# Shaping a minibinder against a bacterial GIY-YIG nuclease

The target, a bacterial GIY-YIG nuclease family protein: MRTCYVYILSSQTRTLYVGVTSDLSRRMAEHRAKIGSRFAAKYNVTRLVHVESFDSISEAIIREKQIKGWRRSKKLALIRMHNPRWRDLADEP

The starting design, a 93-residue helical minibinder: DELLELYERAGRDPEGIASFMRRALIALSEEAKRRSSPELEAIVEQLFEIYERVLEALEEEGEEDEEEAERAYESLFEEFYRPLAMFRELARQ

Co-folded model of the target and the binder:
Amino acid sequence: MRTCYVYILSSQTRTLYVGVTSDLSRRMAEHRAKIGSRFAAKYNVTRLVHVESFDSISEAIIREKQIKGWRRSKKLALIRMHNPRWRDLADEP
Amino acid sequence: DELLELYERAGRDPEGIASFMRRALIALSEEAKRRSSPELEAIVEQLFEIYERVLEALEEEGEEDEEEAERAYESLFEEFYRPLAMFRELARQ
Repeated sequence: MRTCYVYILSSQTRTLYVGVTSDLSRRMAEHRAKIGSRFAAKYNVTRLVHVESFDSISEAIIREKQIKGWRRSKKLALIRMHNPRWRDLADEP
Repeated sequence: DELLELYERAGRDPEGIASFMRRALIALSEEAKRRSSPELEAIVEQLFEIYERVLEALEEEGEEDEEEAERAYESLFEEFYRPLAMFRELARQ
């Protein structure tokens, strides 16, 4: 059973993308290579600014839908709570 | 089949297609766990990867021709339906 992840990507202008995946490393590599999402490629939405992990596909999908439905300001507040410097979390060990 | 009727009712609404897939994934993930079946879990992982692609398509909808987007959703739904049908067949055995 793989761990599932809900994540938020950001561009330099803080355009946000909310996603879910069972393989975070593969997914981040795809976004950096601009494969799999034309939206992310077009707006250079590649910085991983938020990640949550789950042991259950059900929990991950529910959380992703919840976050995707939030207003932009609430998404920004979530990111600022744990990543106020807007670091790319994919660059961390 | 009832799946075709559900697709038709939701077919002009990309969020309706995603909602169907979300509900199916939650139910099938729980069933696969309950049965402790590696074969069923593998199918659920396959379905989850298709769902990831549907979510990406939702983000791209406003950037492309609506007719092309609808064909893409129909294609993704057909890809989703095959493993779903296999899950149901295996779960009955």

The target site combined a hydrophobic patch (Val20, Ile57, Ile61) with a basic flank (Arg26, Arg27, Lys34, Arg38). The binder lay against it with helices 2 and 3. All structures and outcomes were computed, with each swap's effect inferred from a model's assessment of the interface. Each variant was compared with the parent, the best design up to that point.

## The acidic face of helix 3

The first variant combined I26L, E52K and E56Q, and its predicted affinity was much lower. In the parent, binder Glu52 and Glu56 had formed salt bridges with target Arg26 and Arg27, respectively, while binder Ile26 rested on target Ser58. The variant had no reliable pose. Trading acids for a lysine and an amide beside arginines was a plausible cause.

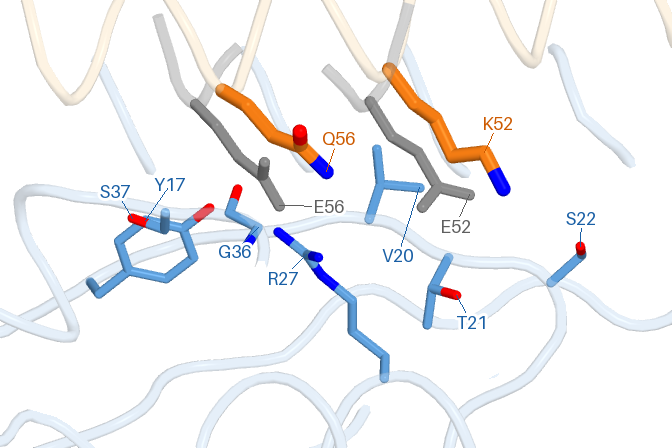
E52K and E56Q near target Tyr17, Thr21 and Arg27, with old side chains gray, new ones orange and target residues blue. The close-ups each come from a single predicted structure, whose polar contacts are dashed; the discussion ignores those that don't recur across predictions.

E52N, L55K and E56L together underperformed in silico. Again the model could not place the binder with confidence. The same acids were gone, along with the leucine that had leaned on target Glu64, so no single swap could be blamed.

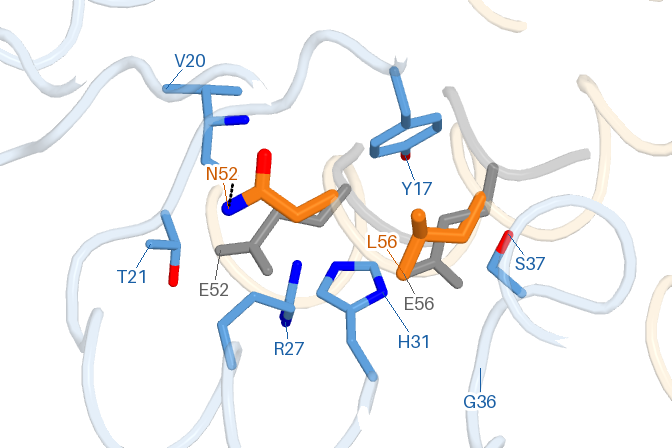
E52N and E56L near target Tyr17, Thr21, Arg27 and His31.

E60A left predicted affinity about the same. Binder Glu60 had hydrogen-bonded to the backbone of target Arg38 and touched target Phe39, whereas alanine made no lasting contact. Those interactions apparently contributed little, and the starting design remained the parent.

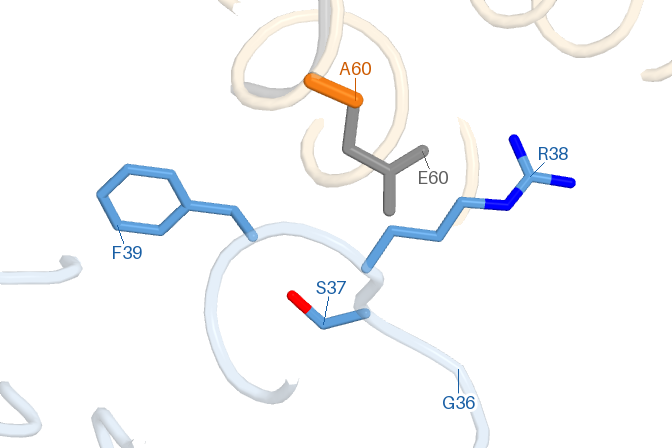
E60A beside target Arg38 and Phe39.

## Around the hydrophobic patch

With E45Y, predicted affinity was higher. Binder Glu45 had only grazed target Arg2. Tyrosine lay against target Met1, Arg2, Ser22 and Ile57 and hydrogen-bonded to the Arg2 backbone. A broad ring with a polar tip seemed to suit this partly hydrophobic edge, and the variant became the parent.

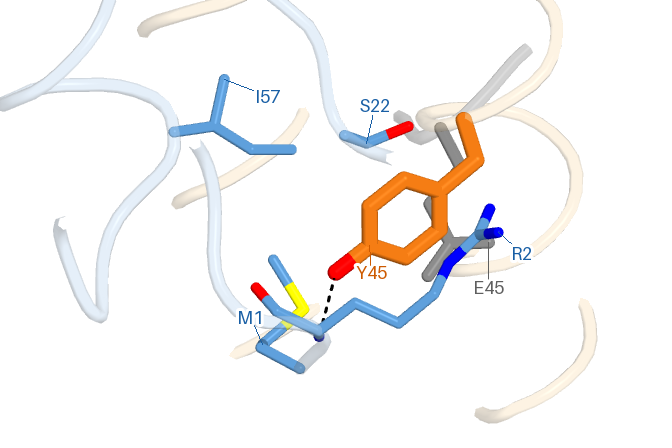
E45Y among target Met1, Arg2, Ser22 and Ile57.

A variant carrying I26R, F48N and E52H underperformed badly in silico and gave no dependable pose. Binder Phe48 had nestled against target Cys4, Val20, Ile57 and Ile61, a surface that small, polar asparagine would cover poorly. The salt bridges from binder Glu52 were also forfeited, so several explanations fitted.

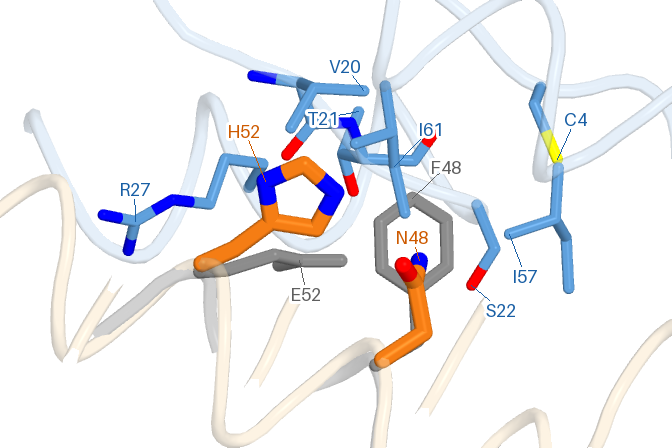
F48N and E52H, laid onto the parent's pose, near target Val20, Thr21, Arg27 and Ile61.

Y45Q, F48I and E59Y gave much lower predicted affinity. The binder's placement became uncertain. The swaps removed the rings at binder positions 45 and 48, as well as the salt bridge from binder Glu59 to target Lys68. Thinner coverage around target Ile57 may have contributed.

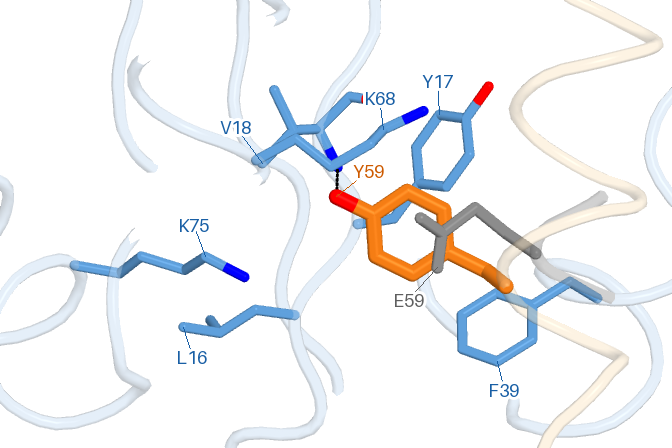
E59Y near target Tyr17, Phe39 and Lys68.

Predicted affinity was also far lower with L25A, F48W and E49P. No credible pose emerged. Binder Leu25 had touched target Ile61, and binder Glu49 had paired with target Arg26. Tryptophan may have crowded the patch, and proline, lacking a backbone amide hydrogen, may have disrupted helix 3.

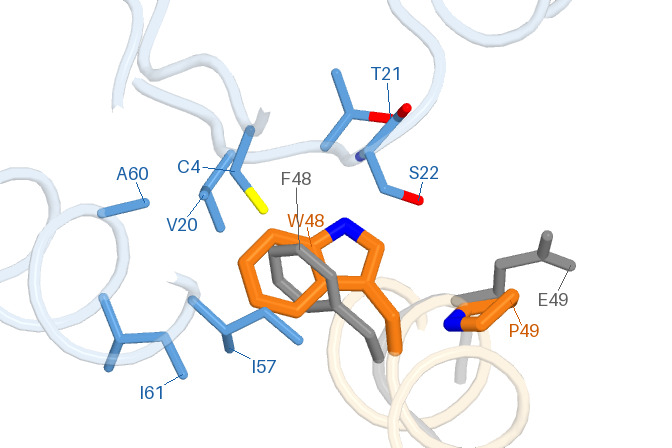
F48W and E49P near target Val20, Ser22, Ile57 and Ile61.

The combination of F48L, E56D and E64M outperformed the parent in silico. Binder Leu48 covered less than phenylalanine had, but still reached target Val20, Thr21, Ser22 and Ile61. Binder Asp56 kept the salt bridge to target Arg27 and added a hydrogen bond to target Tyr17, while binder Met64 merely brushed target Arg38. Binder Tyr51 also gained a hydrogen bond to target Glu64. Credit could not be divided among the swaps, and all three were carried forward.

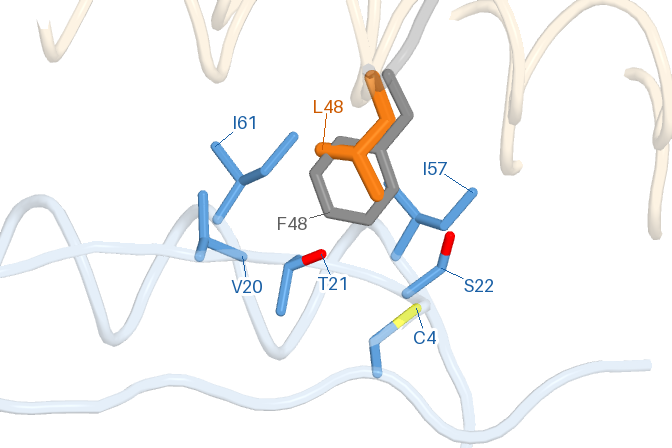
F48L against target Val20, Thr21, Ser22 and Ile61.

The reversion Y45E lowered predicted affinity. Glutamate formed a salt bridge with target Arg2 but gave up the backbone hydrogen bond and the packing against target Ser22 and Ile57. An exposed charge pair was apparently a poor substitute for the surface that tyrosine covered.

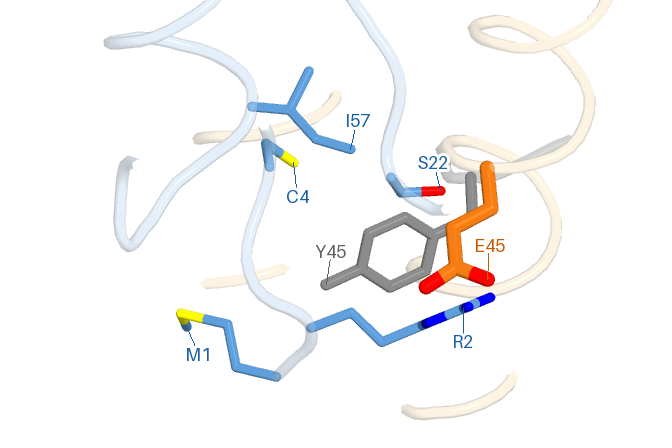
Y45E near target Arg2, Ser22 and Ile57.

When Y45E was joined by E30L and E59S, the variant likewise underperformed in silico. Binder Leu30 settled on target Ser58, which glutamate had scarcely reached. Binder Ser59 stayed against target Tyr17, lost target Phe39 and hydrogen-bonded to target Ser37. These new contacts did not appear to offset the missing tyrosine, so the parent kept Tyr45.

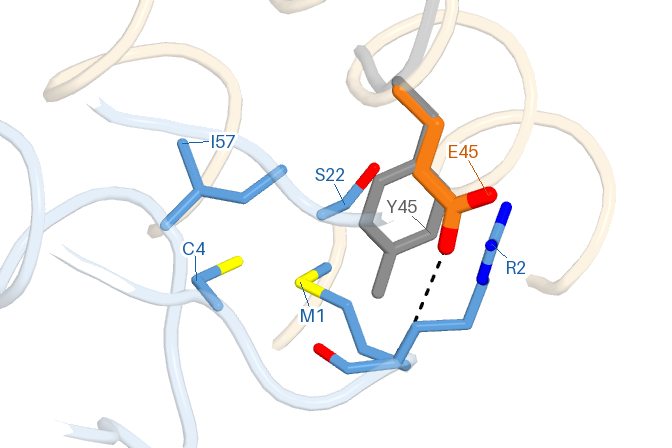
Y45E near target Met1, Arg2, Ser22 and Ile57.

## Helix 2 and the length of helix 3

S19D, K33Q and P83A raised predicted affinity. Binder positions 19 and 83 made no persistent target contact before or after, and binder Gln33 only skimmed target Met1 and Ser56, much as lysine had skimmed Ser56. The contacts did not explain the gain. Removing a proline from helix 4 might have steadied the fold, or a more negative binder might have suited the basic site. This variant became the parent.

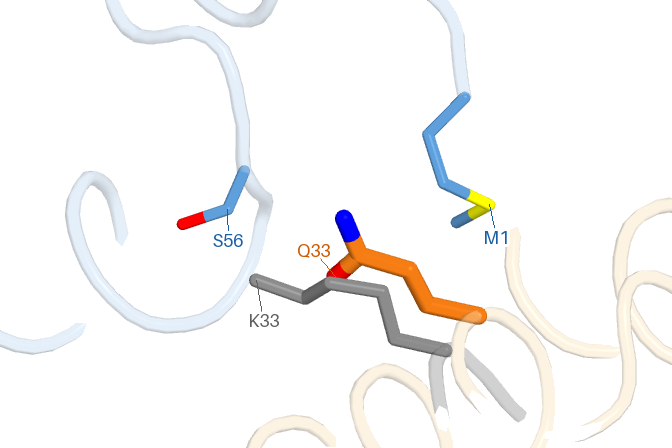
K33Q beside target Met1 and Ser56.

Q33E, Y51P and E59G sharply reduced predicted affinity. None of the new residues held a target contact, and the pose shifted. Binder Tyr51 had covered target Val20 and Ile61 and hydrogen-bonded to target Glu64. Losing it probably mattered, as did placing proline and glycine, both poor helix formers, in helix 3.

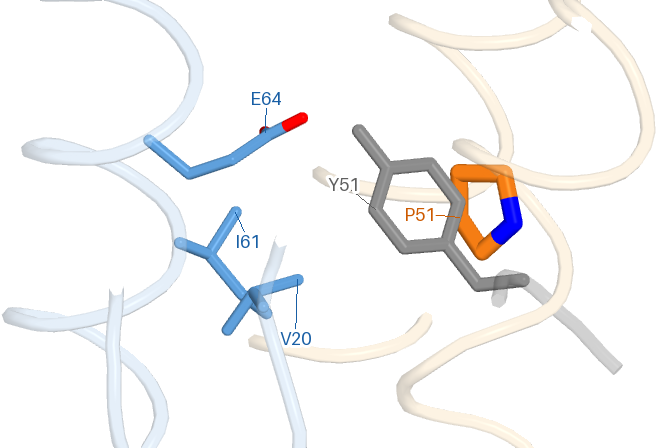
Y51P near target Val20, Ile61 and Glu64.

With E59A alone, predicted affinity was essentially unchanged. Alanine touched target Tyr17 just as glutamate had, suggesting that binder position 59 needed neither a charge nor a long side chain. The parent was retained.

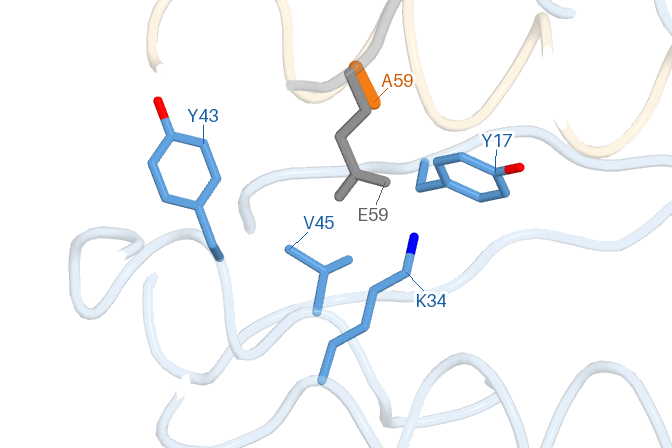
E59A near target Tyr17, Lys34 and Tyr43.

A variant with E2R, E30R and E63D performed on a par with the parent in silico. Binder position 2 stayed off the target, and binder Arg30 lost glutamate's hydrogen bond to target Ser58. Binder Asp63 kept the salt bridge to target Lys42 but no longer reached target Phe39 or Tyr43. These peripheral positions seemed tolerant, though the swaps were not adopted.

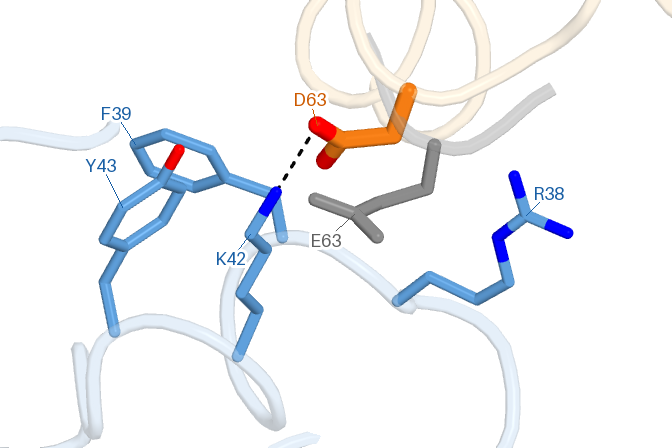
E63D near target Phe39, Lys42 and Tyr43.

I26V made little difference to predicted affinity. Valine at binder position 26 still met target Ser58 and Ile61, while the contact with target Ile62 and a backbone hydrogen bond to Ser58 disappeared. The smaller branched side chain apparently sufficed, but the parent kept isoleucine.

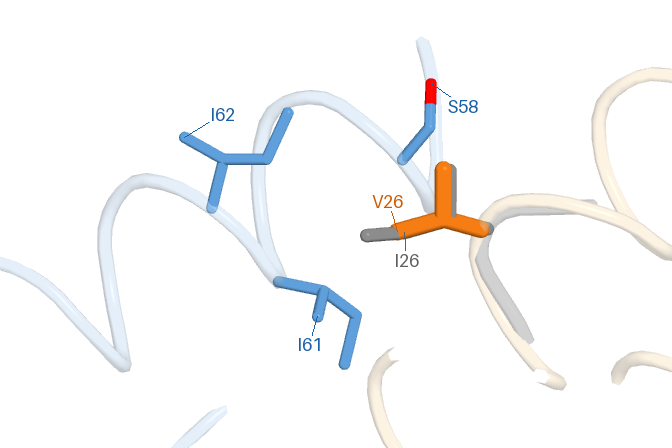
I26V against target Ser58, Ile61 and Ile62.

D56L underperformed in silico. Binder Asp56 had hydrogen-bonded to target Tyr17 and formed salt bridges with target Arg27 and Lys34. Leucine offered only packing against target Tyr17, His31 and Ser37. This single swap suggested that the basic pocket preferred an acid, consistent with the earlier variants carrying E56Q or E56L.

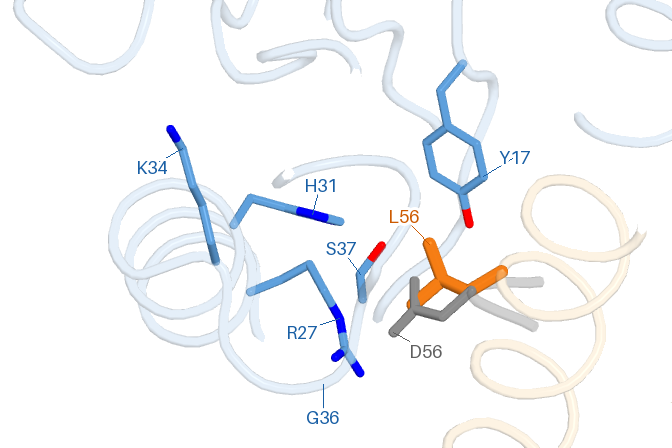
D56L among target Tyr17, Arg27, His31 and Lys34.

## The whole interface

The best design overall carried S19D, K33Q, E45Y, F48L, E56D, E64M and P83A. Its predicted affinity was much higher than the starting design's, and its interface was modelled with confidence.

Its sequence: DELLELYERAGRDPEGIADFMRRALIALSEEAQRRSSPELEAIVYQLLEIYERVLDALEEEGEMDEEEAERAYESLFEEFYRALAMFRELARQ

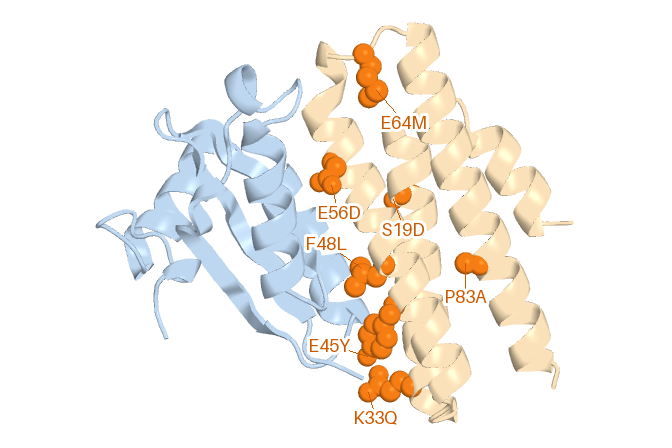
The final complex, with the target pale blue, the binder pale orange and side chains that differ from the start as orange spheres.

The predictions favored a binder that covered the target's hydrophobic patch and met its basic flank with acids. Single swaps gave the clearest support to tyrosine at binder position 45, against target Arg2, Ser22 and Ile57, and to an acid at 56, beside target Tyr17, Arg27 and Lys34.

Combined swaps gave weaker support to leucine or phenylalanine at binder position 48, tyrosine at 51 over target Val20 and Ile61, and glutamate at 52 facing target Arg26 and Arg27. Binder position 26 accepted isoleucine or valine, while 59 and 60 each tolerated alanine.

The predictions argued against replacing binder Tyr45 with glutamate or Asp56 with leucine. They also counselled against removing the acid at binder position 52 or putting proline in helix 3, although those changes were only tried alongside others.